How does a small protein grip a surface where greasy side chains lie among charged ones? This site on acylphosphatase from Salinarimonas offers methionine, valine and leucines to cover, but also arginines, acids and backbone groups that need polar partners if they lose their water.

The target sequence is: MSADPPADDDHVEVRLRLAGRALDEGYRAFAEERLFRYGLAGGVRVEPGAREATIVARGPAALVDMLEVACLLGPARSLVESCVSEDATLGTALA

The starting binder, a 65-residue minibinder, is: SEEEFRRLLIEEVDRYRELKKLGLLDPEYALSDEALDAIIDDALGGSSSFVKEFKEVFEEVVKSQ

A model of the two together, with the target as the first chain:
Amino acid sequence: MSADPPADDDHVEVRLRLAGRALDEGYRAFAEERLFRYGLAGGVRVEPGAREATIVARGPAALVDMLEVACLLGPARSLVESCVSEDATLGTALA
Amino acid sequence: SEEEFRRLLIEEVDRYRELKKLGLLDPEYALSDEALDAIIDDALGGSSSFVKEFKEVFEEVVKSQ
């Protein structure tokens, strides 16, 4: 099935701010692989100290939801202690 | 679709359980099997805000450990 072009109203853009431990390049690679697997646009940044990460994901809402779940569980080496999601449909005013 | 979401969810939870079984997760912070079962039950129950509920359960379990 092709991407969901007629459902642009179902498209969302979410920014996830994660806090935890070992949120390093391994976590970034895990999250990027999931973005790719689910066909989502966006990106992953990890902060110095490996205690914070930011994920932006854009695409069908259901797949963005699945990405959030996958990233909360994360790879074996990482621990996510909290996740705050923001609706970034038109860019967050926080920018 | 709902079927696709459900399958992806089960796959991710199964992977997490395998990591727990292998002892690869921090036991102080790992979700219990009971918490994982509850999350799947909520998702299968058709909650449209399942992810929000999952995040709340997840944060409570991590905080309580």

All structures and binding effects here are a prediction model's guesses, presumably sensible but not measured. Each candidate mutates the parent, meaning the best binder so far.

What happens when the binder's Ile39 goes to Phe and Phe58 to Tyr? Ile39, in helix 2, has no lasting target contact, while Phe58, in helix 3, rests against target Leu72 and Val80. The candidate is predicted to bind better and becomes the parent. Phe39 reaches target Val69, and Tyr58 keeps the old packing while hydrogen bonding to the backbone of both partners. Either gain could be responsible.

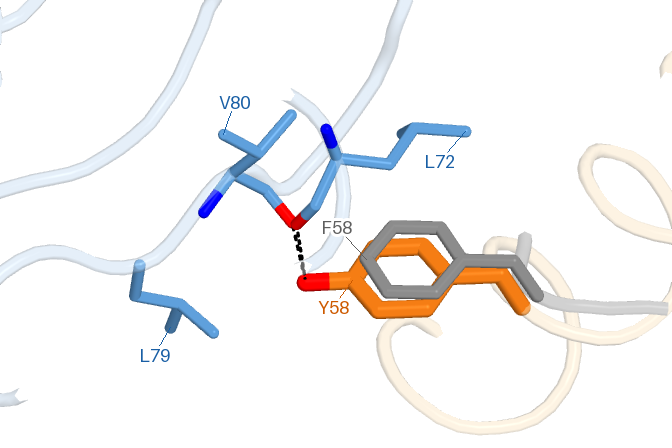
Phe58 to Tyr is shown near target Leu72, Leu79 and Val80, with the old side chain gray, the new one orange and target residues blue. Throughout, dashed lines are the polar contacts of just the one model drawn; the description keeps to bonds found in a majority of the models.

What about Leu8 to Asn with Val51 to Ala? Leu8, in helix 1, lies against target Tyr38 and Met66, and Val51, in helix 3, against target Asp65 and Glu68. The predicted effect is strongly negative. The binder cannot be placed reliably, perhaps because both helices lose nonpolar surface.

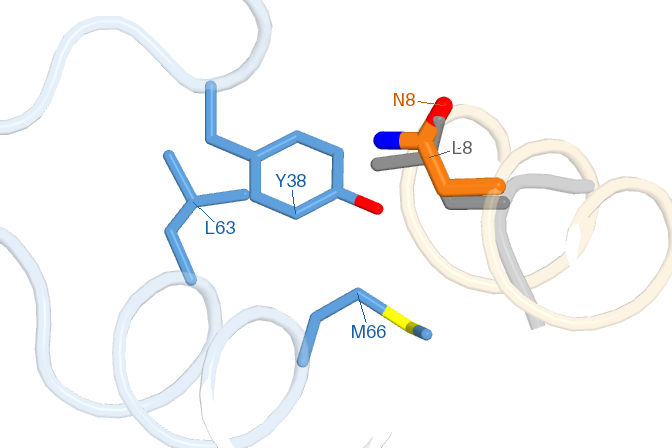
Leu8 to Asn appears beside target Tyr38, Leu63 and Met66.

How does Arg15 to Trp fare? This helix 1 arginine touches target Phe30 and hydrogen bonds to the backbone of target Gly74, though it sits near the like charge of target Arg34. The mutation is predicted to weaken binding greatly, leaving no dependable complex. The hydrogen bond may outweigh the repulsion, or tryptophan may be too bulky.

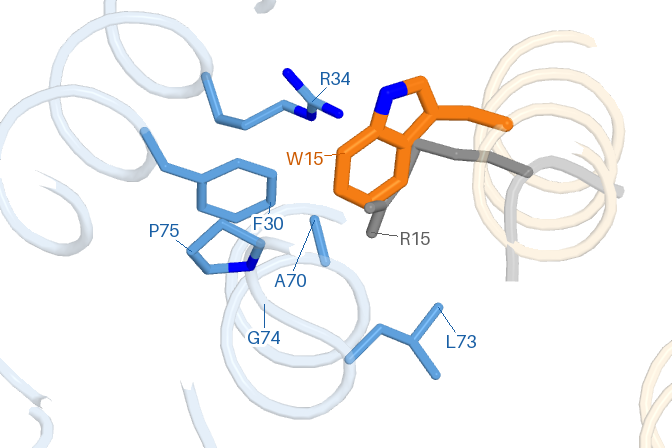
Arg15 to Trp is drawn with target Phe30, Arg34 and Gly74.

What comes of Phe5 to Tyr, Phe50 to His and Phe54 to Ala? Phe5, in helix 1, covers target Ala62 and Met66. In helix 3, Phe50 grazes target Asp65 and Val69, and Phe54 covers target Leu72 and Leu73. This candidate is predicted to bind worse. Tyr5 retains only Ala62, His50 and Ala54 make no stable contact, and binder Val51 leaves target Glu68. Binder Phe39 takes up the two leucines, apparently without making good the lost packing.

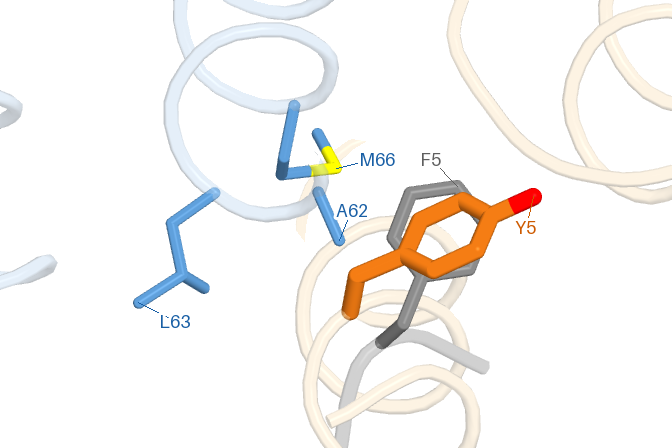
Phe5 to Tyr is shown with target Ala62, Leu63 and Met66.

And if Phe5 to Tyr comes with Val51 to Tyr? The parent's residues touch target Ala62 and Met66, and target Asp65 and Glu68, respectively. The predicted effect is negative. Yet those contacts survive, and Tyr51 adds packing with target Val69 and a hydrogen bond to Glu68, so the contacts do not explain the result.

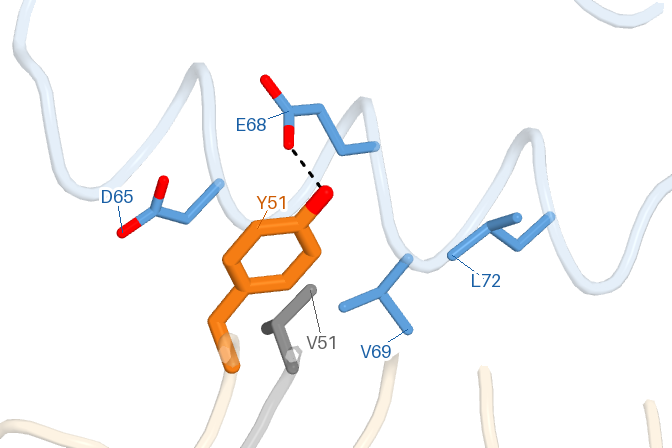
Val51 to Tyr appears with target Asp65, Glu68 and Val69.

What do Glu12 to Phe, Tyr58 to Leu and Glu59 to Asp do together? Glu12, in helix 1, forms a salt bridge with target Arg34, hydrogen bonds to target Tyr38 and touches target Met66 and Ala70. Tyr58 bonds to the target backbone at Leu72 and Val80, and Glu59 does so at Cys83 while touching target Ser82. The candidate is predicted to bind far worse, and its placement is uncertain. Lost polar pairings are a likely cause, since Phe and Leu side chains cannot make these bonds and Asp has less reach.

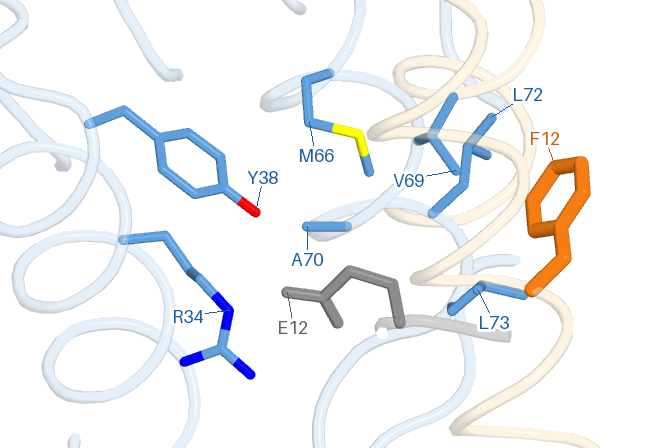
Glu12 to Phe is overlaid on the parent's pose near target Arg34, Tyr38 and Met66.

What of Glu12 to Met with Glu59 to Trp? The same glutamates are involved, with their bonds to target Arg34, Tyr38 and Cys83. The pair is predicted to weaken binding sharply. No trustworthy arrangement emerges, which suggests that hydrophobic bulk cannot replace at least one of these carboxylates.

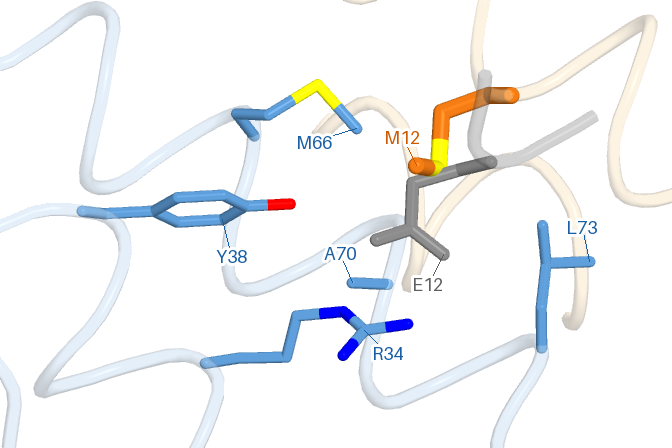
Glu12 to Met is overlaid on the parent's pose beside target Arg34 and Tyr38.

What does Tyr29 to Ile do? This loop tyrosine leans on target Leu79. The candidate is predicted to bind worse. Isoleucine still touches Leu79, so the cause is unclear, though a flat ring may cover that spot more fully.

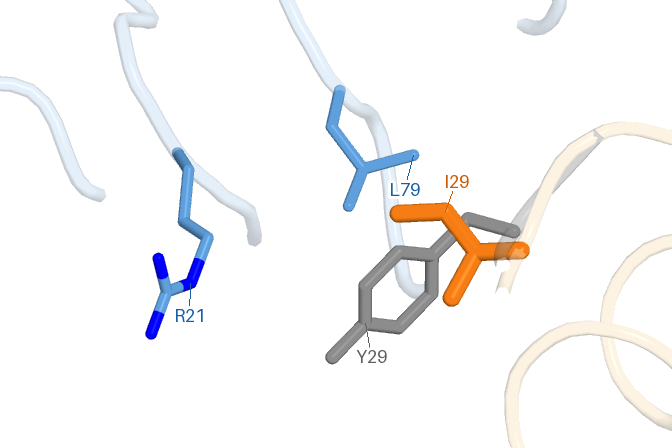
Tyr29 to Ile is drawn with target Arg21 and Leu79.

How do Leu9 to Ile and Lys55 to Glu turn out? Leu9, in helix 1, touches target Met66. Lys55, in helix 3, lies along target Leu72 and Cys83, hydrogen bonding to the Cys83 backbone and target Ser85. The predicted effect is large and negative, with no reliable binding geometry. Replacing a hydrogen bond donor with an acid near target Glu68 may be costly, but isoleucine's different branching could also matter.

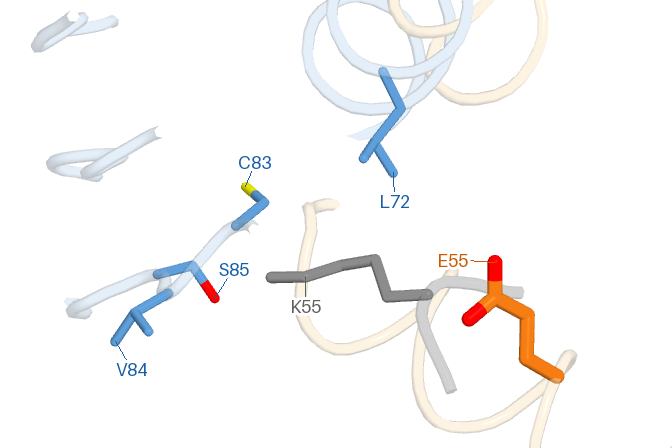
Lys55 to Glu is overlaid on the parent's pose near target Leu72, Cys83 and Ser85.

What follows from Tyr16 to Phe, Tyr29 to Asp and Leu31 to Ile? Tyr16, in helix 1, rests on target Leu73, which the binder's loop residue Leu31 just brushes, and Tyr29 meets target Leu79. The candidate is predicted to bind much worse and has no clear placement. A charge beside Leu79 is a plausible cause, though the mutations cannot be separated.

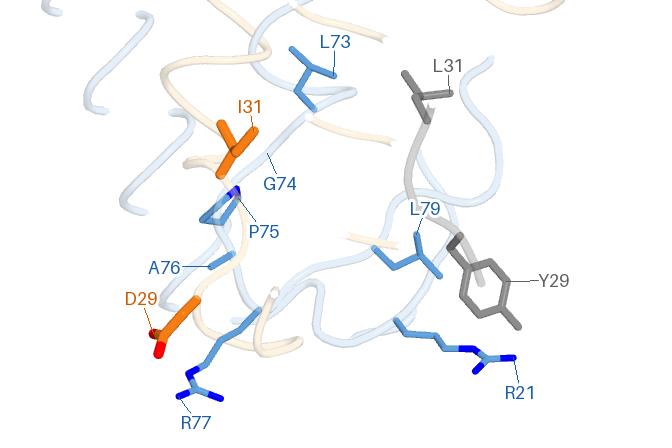
Tyr29 to Asp and Leu31 to Ile are overlaid on the parent's pose near target Arg21, Leu73 and Leu79.

What if Leu8 to Ile accompanies Glu59 to Arg? Leu8 contacts target Tyr38 and Met66, and Glu59 target Ser82 and Cys83. These mutations are predicted to weaken binding greatly, and the complex is too uncertain to read. Altered shape at position 8, reversed charge at 59, or both may be responsible.

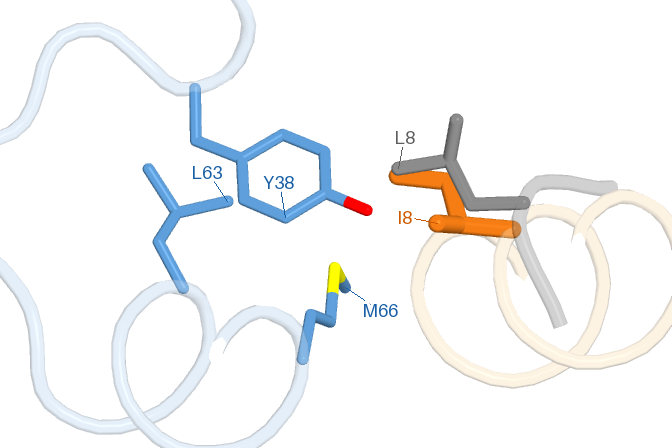
Leu8 to Ile appears with target Tyr38, Leu63 and Met66.

What is the effect of Glu28 to Lys, Leu44 to Glu and Ser49 to Gly? Leu44 is in helix 2, the others are in loops, and none consistently touches the target. The predicted effect is positive, and all three pass into the new parent. They still make no lasting contact, but binder Ser47 now touches target Ala62 and hydrogen bonds to target Asp65. Binder Phe5 trades Ala62 for Asp65, and binder Phe39 leaves target Val69. The benefit is presumably indirect, perhaps through a resettled loop.

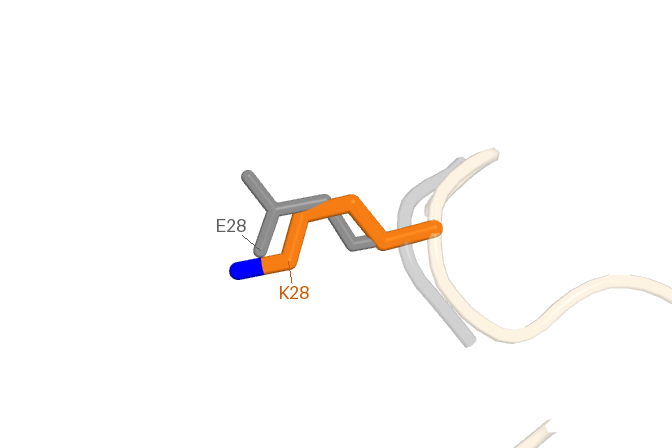
Glu28 to Lys is shown with no target residue close enough to draw.

How does this parent respond to Phe5 to Leu and Leu31 to Trp? Phe5 now covers target Asp65 and Met66, while Leu31 skims target Leu73. The candidate is predicted to bind far worse and cannot be positioned with confidence. Losing the ring at 5 or crowding the loop at 31 could explain it.

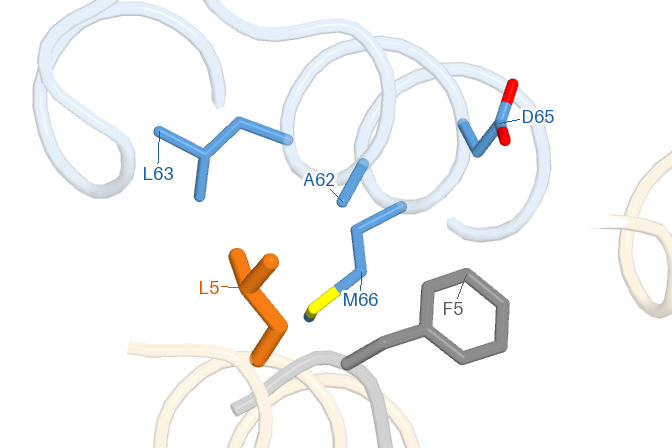
Phe5 to Leu is drawn near target Ala62, Asp65 and Met66.

What about Ser1 to Ala, Phe5 to Met and Tyr16 to Phe? The terminal Ser1 grazes target Ala62, Phe5 meets target Asp65 and Met66, and Tyr16 meets target Leu73. The predicted effect is strongly negative. Ala1 and Phe16 keep their partners, but Met5 touches only Ala62, and binder Ser47 loses its contacts. These losses seem to outweigh new packing of binder Leu25 on target Ala76 and binder Val51 on target Val69.

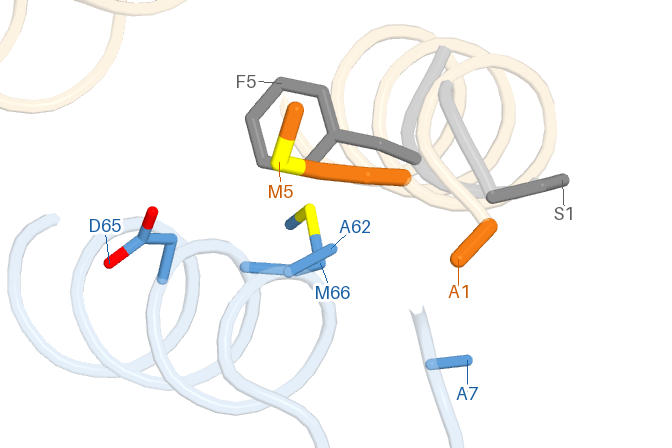
Phe5 to Met and Ser1 to Ala appear with target Ala7, Ala62, Asp65 and Met66.

What does Ala35 to Ile bring? This helix 2 alanine has no regular target partner. The mutation is predicted to strengthen binding and is kept. Isoleucine has no such partner either, so contacts offer no explanation, though it might firm up the binder's own packing.

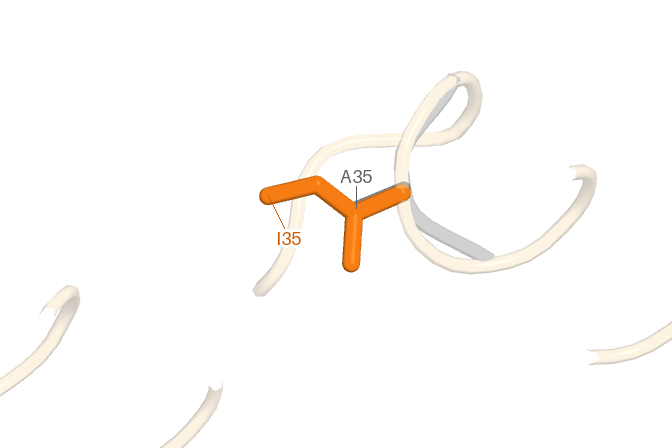
Ala35 to Ile is shown with no target residue near enough to draw.

How do Leu8 to Asn and Val51 to Ala behave in the updated parent? Leu8 still touches target Tyr38 and Met66, and Val51 target Asp65 and Glu68. Again the candidate is predicted to bind far worse, without a reliable placement. The intervening gains apparently cannot offset this pair.

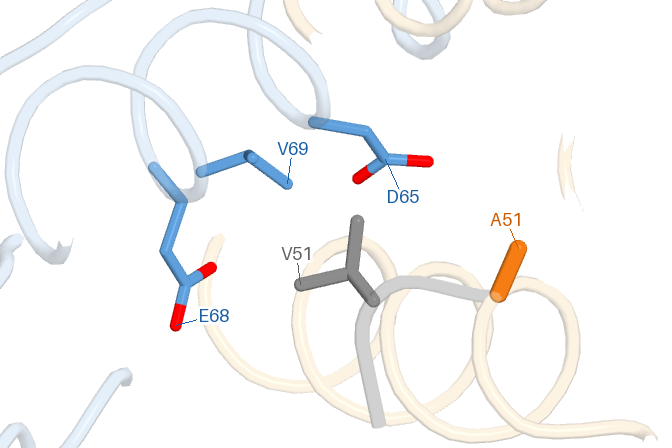
Val51 to Ala is overlaid on the parent's pose beside target Asp65, Glu68 and Val69.

What does Leu8 to Asn do alone? It replaces the leucine against target Tyr38 and Met66 and leaves binder Val51 intact. It is predicted to weaken binding greatly. Asn8 holds no steady contact and the binder shifts, suggesting that this patch needs a hydrophobic partner. This mutation could account for the paired results, leaving the effect of Val51 to Ala unknown.

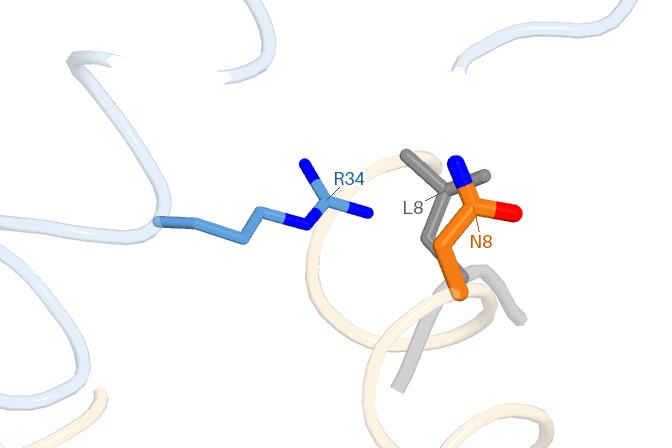
Leu8 to Asn is shown near target Arg34, with the parent overlaid on the new pose.

Which design comes out best? It carries Ile39 to Phe, Phe58 to Tyr, Glu28 to Lys, Leu44 to Glu, Ser49 to Gly and Ala35 to Ile. It is predicted to bind far better than the start, with a confidently modelled interface.

Its sequence is: SEEEFRRLLIEEVDRYRELKKLGLLDPKYALSDEILDAFIDDAEGGSSGFVKEFKEVYEEVVKSQ

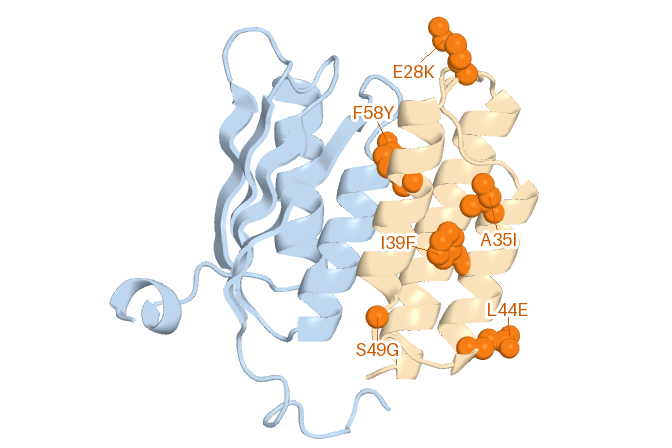
The whole final complex has the target in pale blue, the binder in pale orange and side chains that differ from the start as orange spheres.

So what does this target want from a binder? The predictions favor two helices that combine hydrophobic packing with well-placed polar groups. On helix 1, that means Leu8 against target Tyr38 and Met66, Phe5 and Leu9 also on Met66, Glu12 paired with target Arg34 and Tyr38, and Arg15 reaching the target backbone at Gly74. On helix 3, it means Phe54 over target Val69, Leu72 and Leu73, Lys55 bonding to target Glu68, Cys83 and Ser85, and Tyr58 and Glu59 satisfying target backbone groups. They also favor Tyr29 against target Leu79 and, away from the interface, Ile35.

Single mutations argue against a small polar residue at binder position 8, tryptophan at 15 and isoleucine at 29. Less certainly, because the mutations come in groups, the predictions disfavor replacing Phe5, shrinking Phe54, making Glu12 hydrophobic, or reversing the charge of Lys55 or Glu59.